# Nanobody mutations against the YlqD protein

Target, YlqD protein: MQIIKKVLIKQIVTEKSKEKLRNSFNDHKKRLEQECQQLRFEQRKLENKRNMSKQELSQRFQQEIKNRKEKMKLVDFKIEQLDILETGSEITEKEVEALVEVKEGSHWDKIMEESAIVIEDDVVTRIDE

Starting nanobody (both chains are numbered sequentially): EVQLVESGGGLVQPGGSLRLSCAASGRTDSIYIMAWFRQAPGQEREFVAGIDLKGDRTLYADSVRGRFTNSRDNSKNTLYLQMNSLRAEDTAVYYCAADTLLSYYLMNNPKAFEYWGQGTLVTVSS

All structures and binding outcomes here were predicted by computer, and none was measured.

## Design 1: L101V+L102I+Y104N

The binder bearing L101V+L102I+Y104N was predicted to engage the target far less tightly than the running best, the starting nanobody. In CDR3, V101 still rested on target F25 and H28, and I102 remained peripheral. Y104 had covered target Q11, L21, I91 and E93, whereas N104 only hydrogen-bonded to the backbone of target T92. The lost packing was a likely cause, although no mutation was isolated.

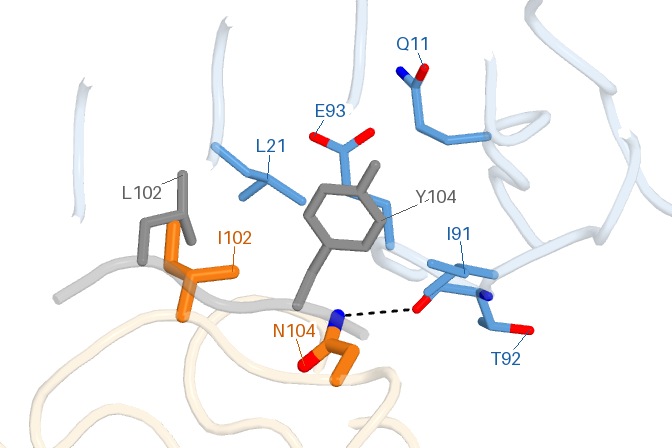
Y104N and L102I near target Q11, L21, I91, T92 and E93, with old side chains gray, new ones orange and target residues blue. Each close-up shows one of several predicted models, with close polar atoms joined by dashes; the text goes by what most predictions agree on, which may be fewer bonds.

## Design 2: F113V

With F113V, the modelled association with the target deteriorated. Both side chains at this CDR3 position only grazed target L74. Elsewhere, binder Y105 left target F25, and contacts shifted along the target's T92–E95 strand. The phenylalanine may have supported the loop's shape, since its own contacts did not explain the loss.

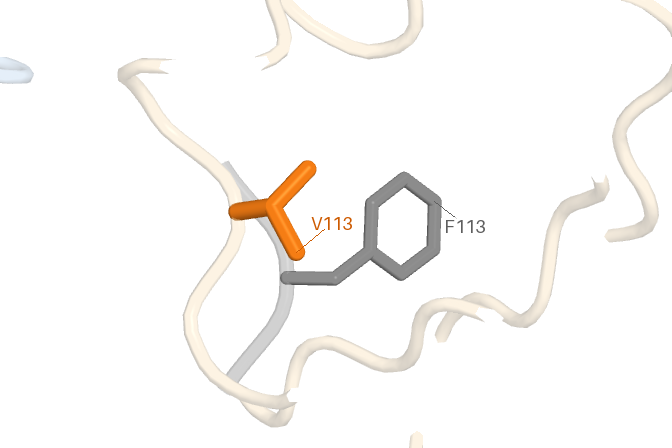
F113V, with no target residue near enough to draw.

## Design 3: Y104E

Variant Y104E showed a loss in predicted affinity. The ring's packing on target Q11, L21, I91 and E93 disappeared, and the glutamate sat close to the negative charge of target E93. Lost surface and repulsion probably both contributed.

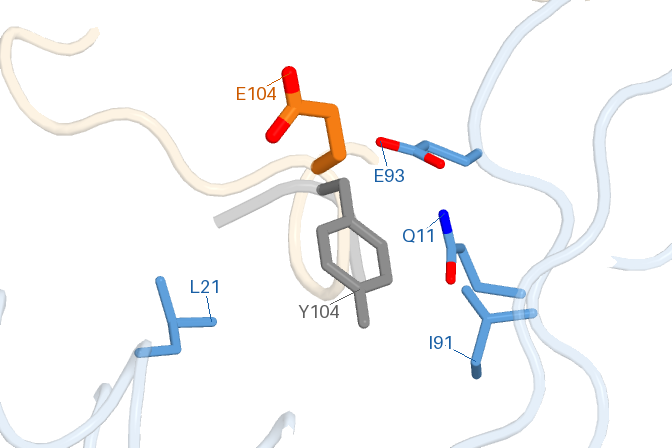
Y104E beside target Q11, L21, I91 and E93.

## Design 4: Y104H

The predicted effect of Y104H on binding, judged against the running best, was a large reduction. The variant could not be placed reliably on the target, so its contacts were unknown. Histidine is aromatic but smaller and more polar, which suggested that a ring alone could not replace tyrosine against target L21 and I91.

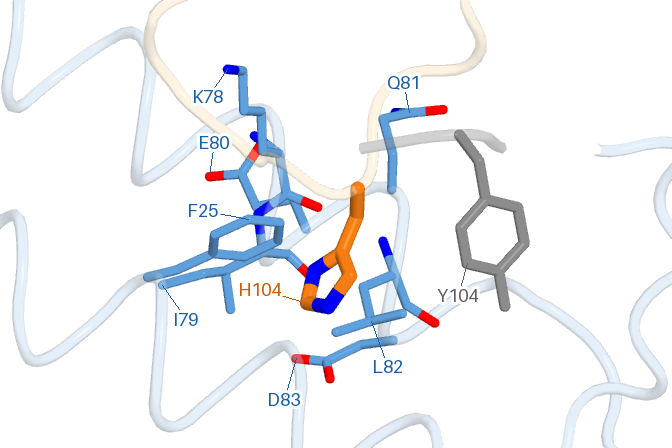
Y104H, overlaid on the earlier pose, with target F25, K78, Q81 and L82.

## Design 5: L102I+Y105K+E114Q

For L102I+Y105K+E114Q, computed binding deteriorated sharply, and no dependable complex emerged. In CDR3, Y105 had lain against target L21, F25, Q81, L82, L85 and I91 and hydrogen-bonded to the backbone of target K78. Lysine introduced a charge at this largely nonpolar site, while E114Q removed the charge that had paired with target K71. Either could have been costly, and L102I was not separately tested.

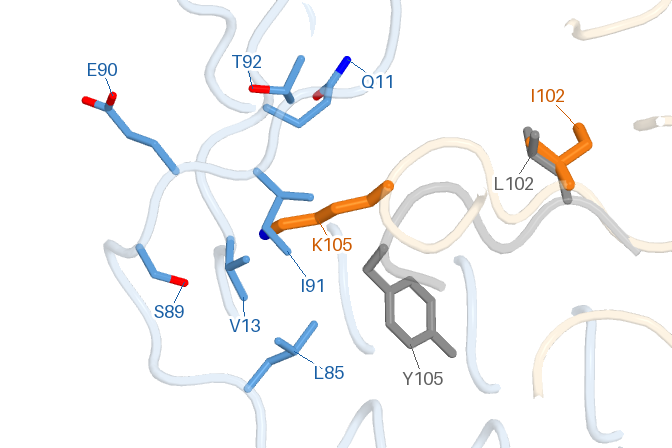
Y105K and L102I, overlaid on the earlier pose, with target Q11, V13, L85 and I91.

## Design 6: Y105G

Against the running best, Y105G was predicted to be much weaker, and its position on the target was uncertain. Glycine has no side chain to cover the patch around target L21 and L82, and it makes a loop more flexible. Either property could have accounted for the result.

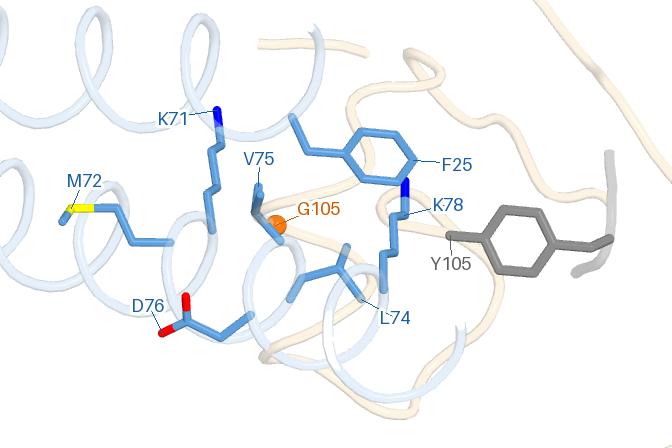
Y105G, overlaid on the earlier pose, with target F25, L74, V75 and K78.

## Design 7: G55D

The binder bearing G55D was predicted to engage the target more tightly and became the running best. The CDR2 glycine had made no consistent contact, whereas aspartate formed a salt bridge with target K94. This pairing apparently outweighed the loss of the hydrogen bond between the binder's Y60 backbone and target E95. Binder L59 also moved from target E95 to T92.

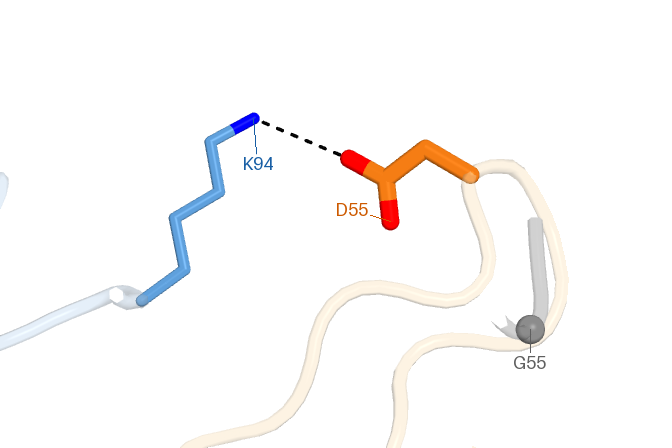
G55D beside target K94, with the previous binder overlaid on the new pose.

## Design 8: S103T

With S103T, the modelled association held, and the mutation was not kept. The CDR3 serine had only brushed target L21, while threonine, with its extra methyl group, packed on target F25 and K78. A salt bridge from binder R65 to target E114 was lost, possibly offsetting that gain.

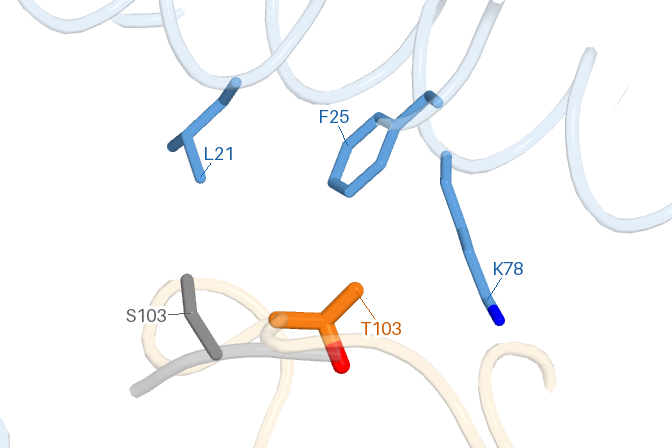
S103T near target L21, F25 and K78.

## Design 9: R57S

Variant R57S gained predicted affinity and was carried forward with G55D. The CDR2 arginine had packed on target K94 and V96, but had also held its positive charge near that lysine. Serine kept contact with target K94 without the charge. Relief of repulsion plausibly mattered more than the lost packing, which included that of binder Y105 on target I91.

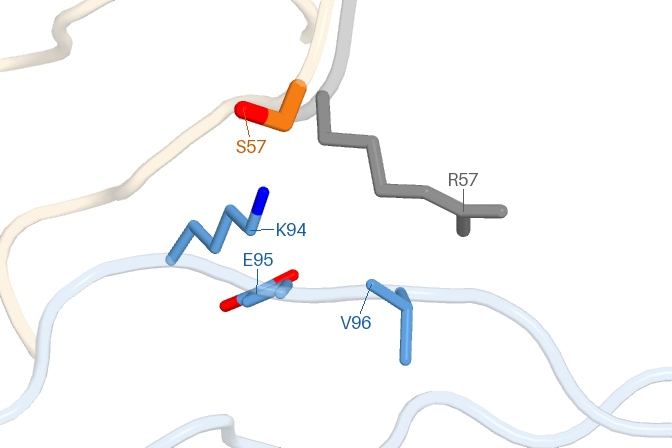
R57S beside target K94, E95 and V96.

## Design 10: S103T

The predicted effect of S103T on the updated running best was again neutral, so serine stayed. Threonine exchanged a glancing contact with target F25 for packing on target K78, while binder Y115 lost its hydrogen bond to target K71. The added methyl group seemed to be tolerated without benefit.

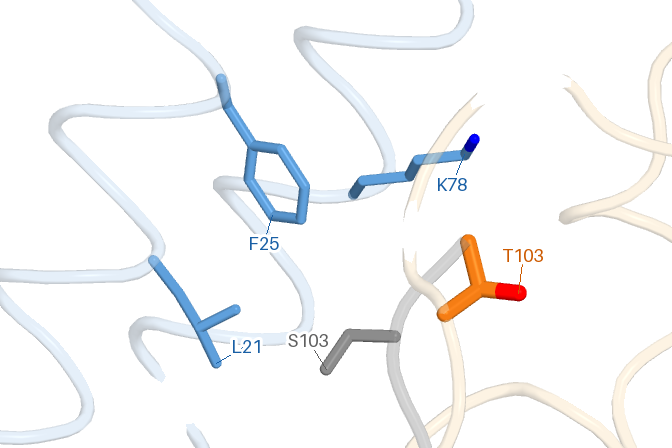
S103T near target L21, F25 and K78.

## Design 11: D99P+Y105F+A112V

For D99P+Y105F+A112V, computed binding deteriorated greatly, with no trustworthy placement on the target. Proline removed the carboxylate paired with target K78 and constrained the CDR3 backbone. Phenylalanine lacked the hydroxyl of Y105, and valine added bulk near target L74, F77 and K78. Their separate effects could not be resolved.

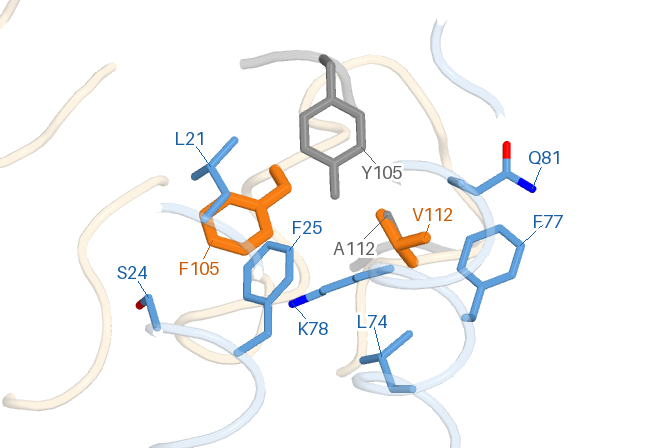
Y105F and A112V, overlaid on the earlier pose, with target L21, F25, L74, F77 and K78.

## Design 12: D55G+L101N+Y105W

Compared with the running best, D55G+L101N+Y105W was predicted to be far weaker. Restoring glycine removed the salt bridge to target K94, undoing an earlier gain. N101 stayed on target F25 and hydrogen-bonded to target H28 and K78. W105 packed on target L21, L82, L85 and I91, but lost F25, Q81 and the hydrogen bond to the K78 backbone. The new contacts evidently did not compensate.

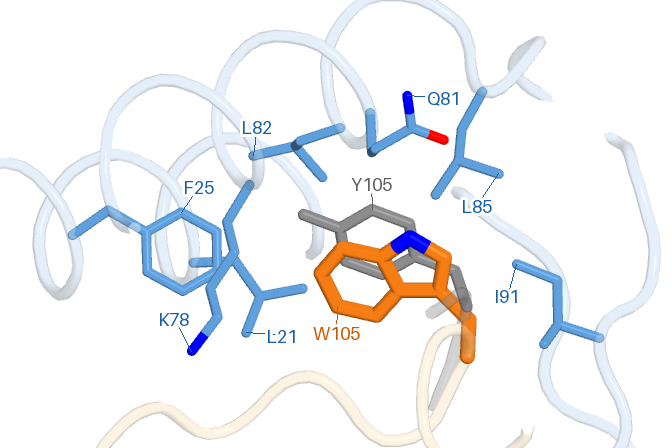
Y105W among target L21, F25, K78, Q81, L82, L85 and I91.

## Design 13: T58K+Y105D+A112R

The binder bearing T58K+Y105D+A112R was expected to engage the target much less tightly, and its modelled placement was unreliable. In CDR2, T58 had bonded backbone to backbone with target E95, which lysine could in principle also do. Aspartate brought charge to the leucine-rich site of Y105, and arginine replaced an alanine near the positive target K78. Both seemed poor matches, although neither was isolated.

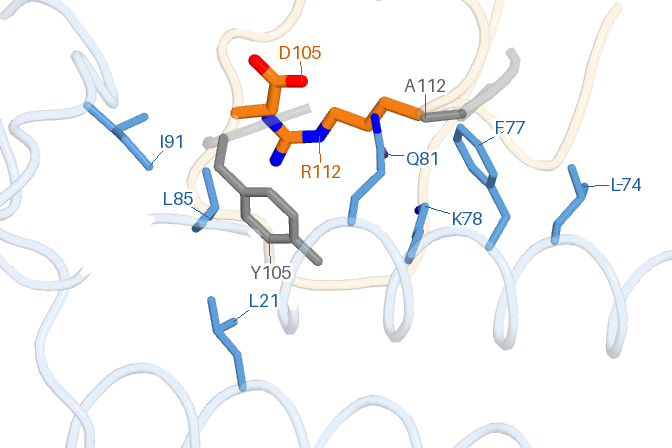
Y105D and A112R with target L21, L74, F77, K78 and L85.

## Design 14: S103D+Y104P+L106G

With S103D+Y104P+L106G, the predicted association deteriorated. D103 packed on target F25 and formed a salt bridge with target K78. However, P104 touched target L21 instead of the tyrosine's partners Q11, I91 and E93, and G106 gave up the leucine's packing on target K78 and Q81. Binder Y105 shifted toward target V13 and S17. The new charge pair seemed insufficient to offset these CDR3 changes.

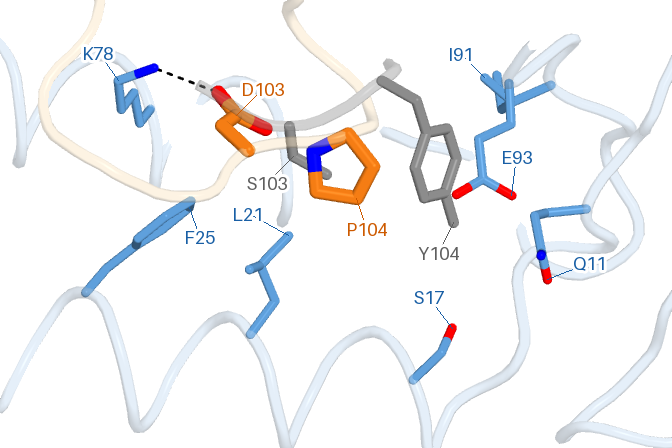
Y104P and S103D near target Q11, L21, F25, K78, I91 and E93.

## Design 15: Y104E

Variant Y104E lost predicted affinity in this background too. Packing on target Q11, I91 and E93 again gave way to a like-charge encounter with E93. Binder Y105 also moved from target F25, K78 and Q81 toward V13, S17 and I91, suggesting that Y104 had helped to position its neighbor.

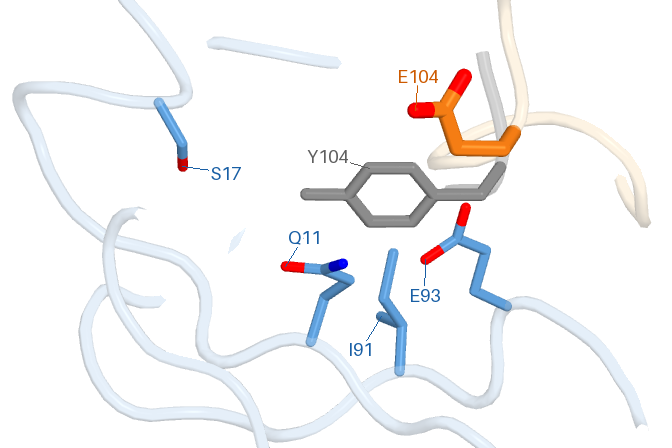
Y104E near target Q11, S17, I91 and E93.

## Design 16: Y105K

The computed effect of Y105K alone was a large reduction in binding, with no credible complex to inspect. Lysine was therefore damaging without its companions from design 5. Its charge probably suited neither the nonpolar surface of target L21, F25 and L82 nor the nearby target K78.

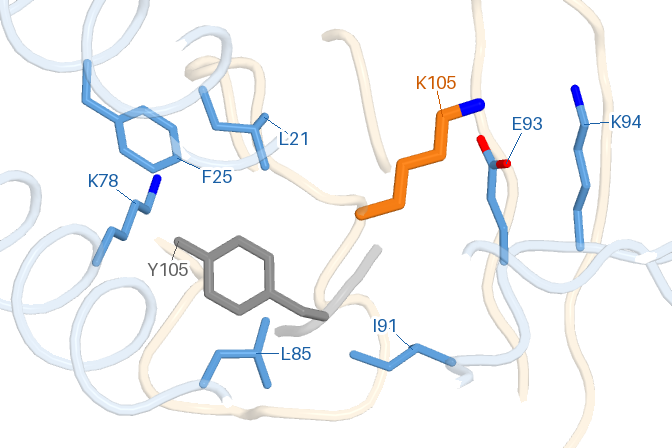
Y105K, overlaid on the earlier pose, with target L21, F25, K78, L85 and I91.

## Design 17: T100S

For T100S, predicted binding held steady, and the running best was unchanged. Both CDR3 side chains made only marginal contact with target H28. Binder E114 lost its salt bridge to target K71 and its packing on K71 and L74, so these contacts appeared dispensable here.

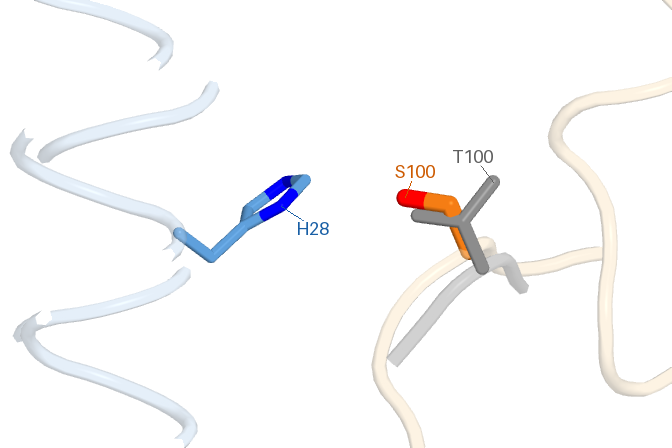
T100S near target H28.

## Design 18: Y32N+Y105Q+K111N

Against the running best, Y32N+Y105Q+K111N was predicted to be stronger, and all three mutations were kept. Position 32 in CDR1 made no stable contact before or after, and N111 packed on target F77 as lysine had. Q105 retained target L21 and L82 and hydrogen-bonded to the backbone of target S17, giving up the tyrosine's other contacts. Meanwhile, binder L102 settled on target F25 and K78, and binder L106 also reached F25.

Neutral glutamine may have satisfied a backbone group while the leucines took over the vacated surface. No mutation was tested alone, however, so none could be given the credit.

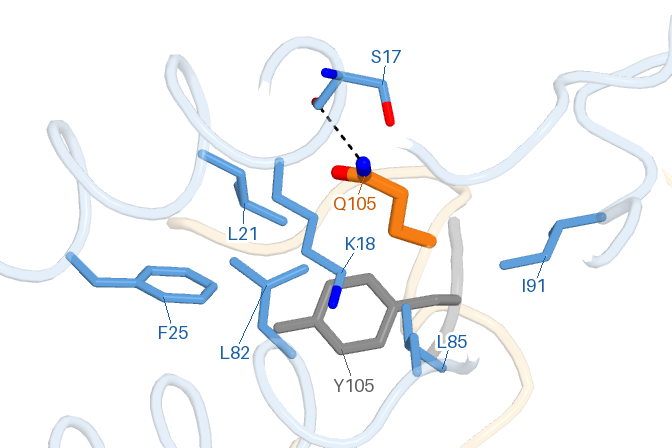
Y105Q among target S17, K18, L21, F25, L82, L85 and I91.

## The resulting nanobody

The best design overall carried Y32N+G55D+R57S+Y105Q+K111N. It was predicted to bind far better than the starting nanobody, with a confidently modelled interface.

Final sequence: EVQLVESGGGLVQPGGSLRLSCAASGRTDSINIMAWFRQAPGQEREFVAGIDLKDDSTLYADSVRGRFTNSRDNSKNTLYLQMNSLRAEDTAVYYCAADTLLSYQLMNNPNAFEYWGQGTLVTVSS

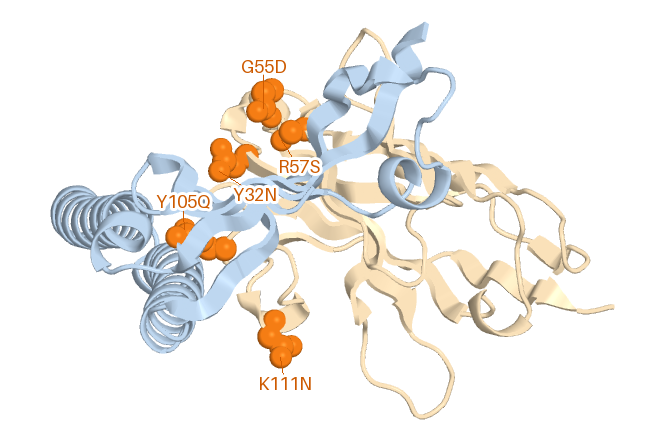
The final complex, with the target pale blue, the binder pale orange and the side chains that differ from the start as orange spheres.

## What the predictions favored against YlqD

The predictions favored a CDR3 that covered the target's helical surface at L21, F25, K78 and L82. In the best design, binder leucines 101, 102 and 106 supplied nonpolar packing around target F25, and binder D99 paired with target K78. Binder Y104 extended the interface onto target Q11, I91 and E93. Every design that replaced it fared worse, so tyrosine was preferred there, and glutamate beside target E93 was a repeated liability.

Binder position 105 was sensitive but did not require a ring. Tyrosine served, as did glutamine alongside Y32N and K111N, and both were uncharged side chains combining packing with a hydrogen bond to the target backbone. Glycine and lysine were strongly disfavored on their own. Phenylalanine, tryptophan and aspartate fared poorly, but were tried only in combinations.

At the target's strand, the predictions favored charge complementarity around K94: aspartate at binder position 55, and a small neutral serine rather than arginine at 57. Binder T58 and R65 held target E95 through a backbone hydrogen bond and a salt bridge. Binder positions 100 and 103 tolerated exchanges between serine and threonine, whereas F113 was best retained despite its slight contact. The main things to avoid were like charges near target E93 or K94, a charged side chain at binder position 105, and the loss of tyrosine at 104.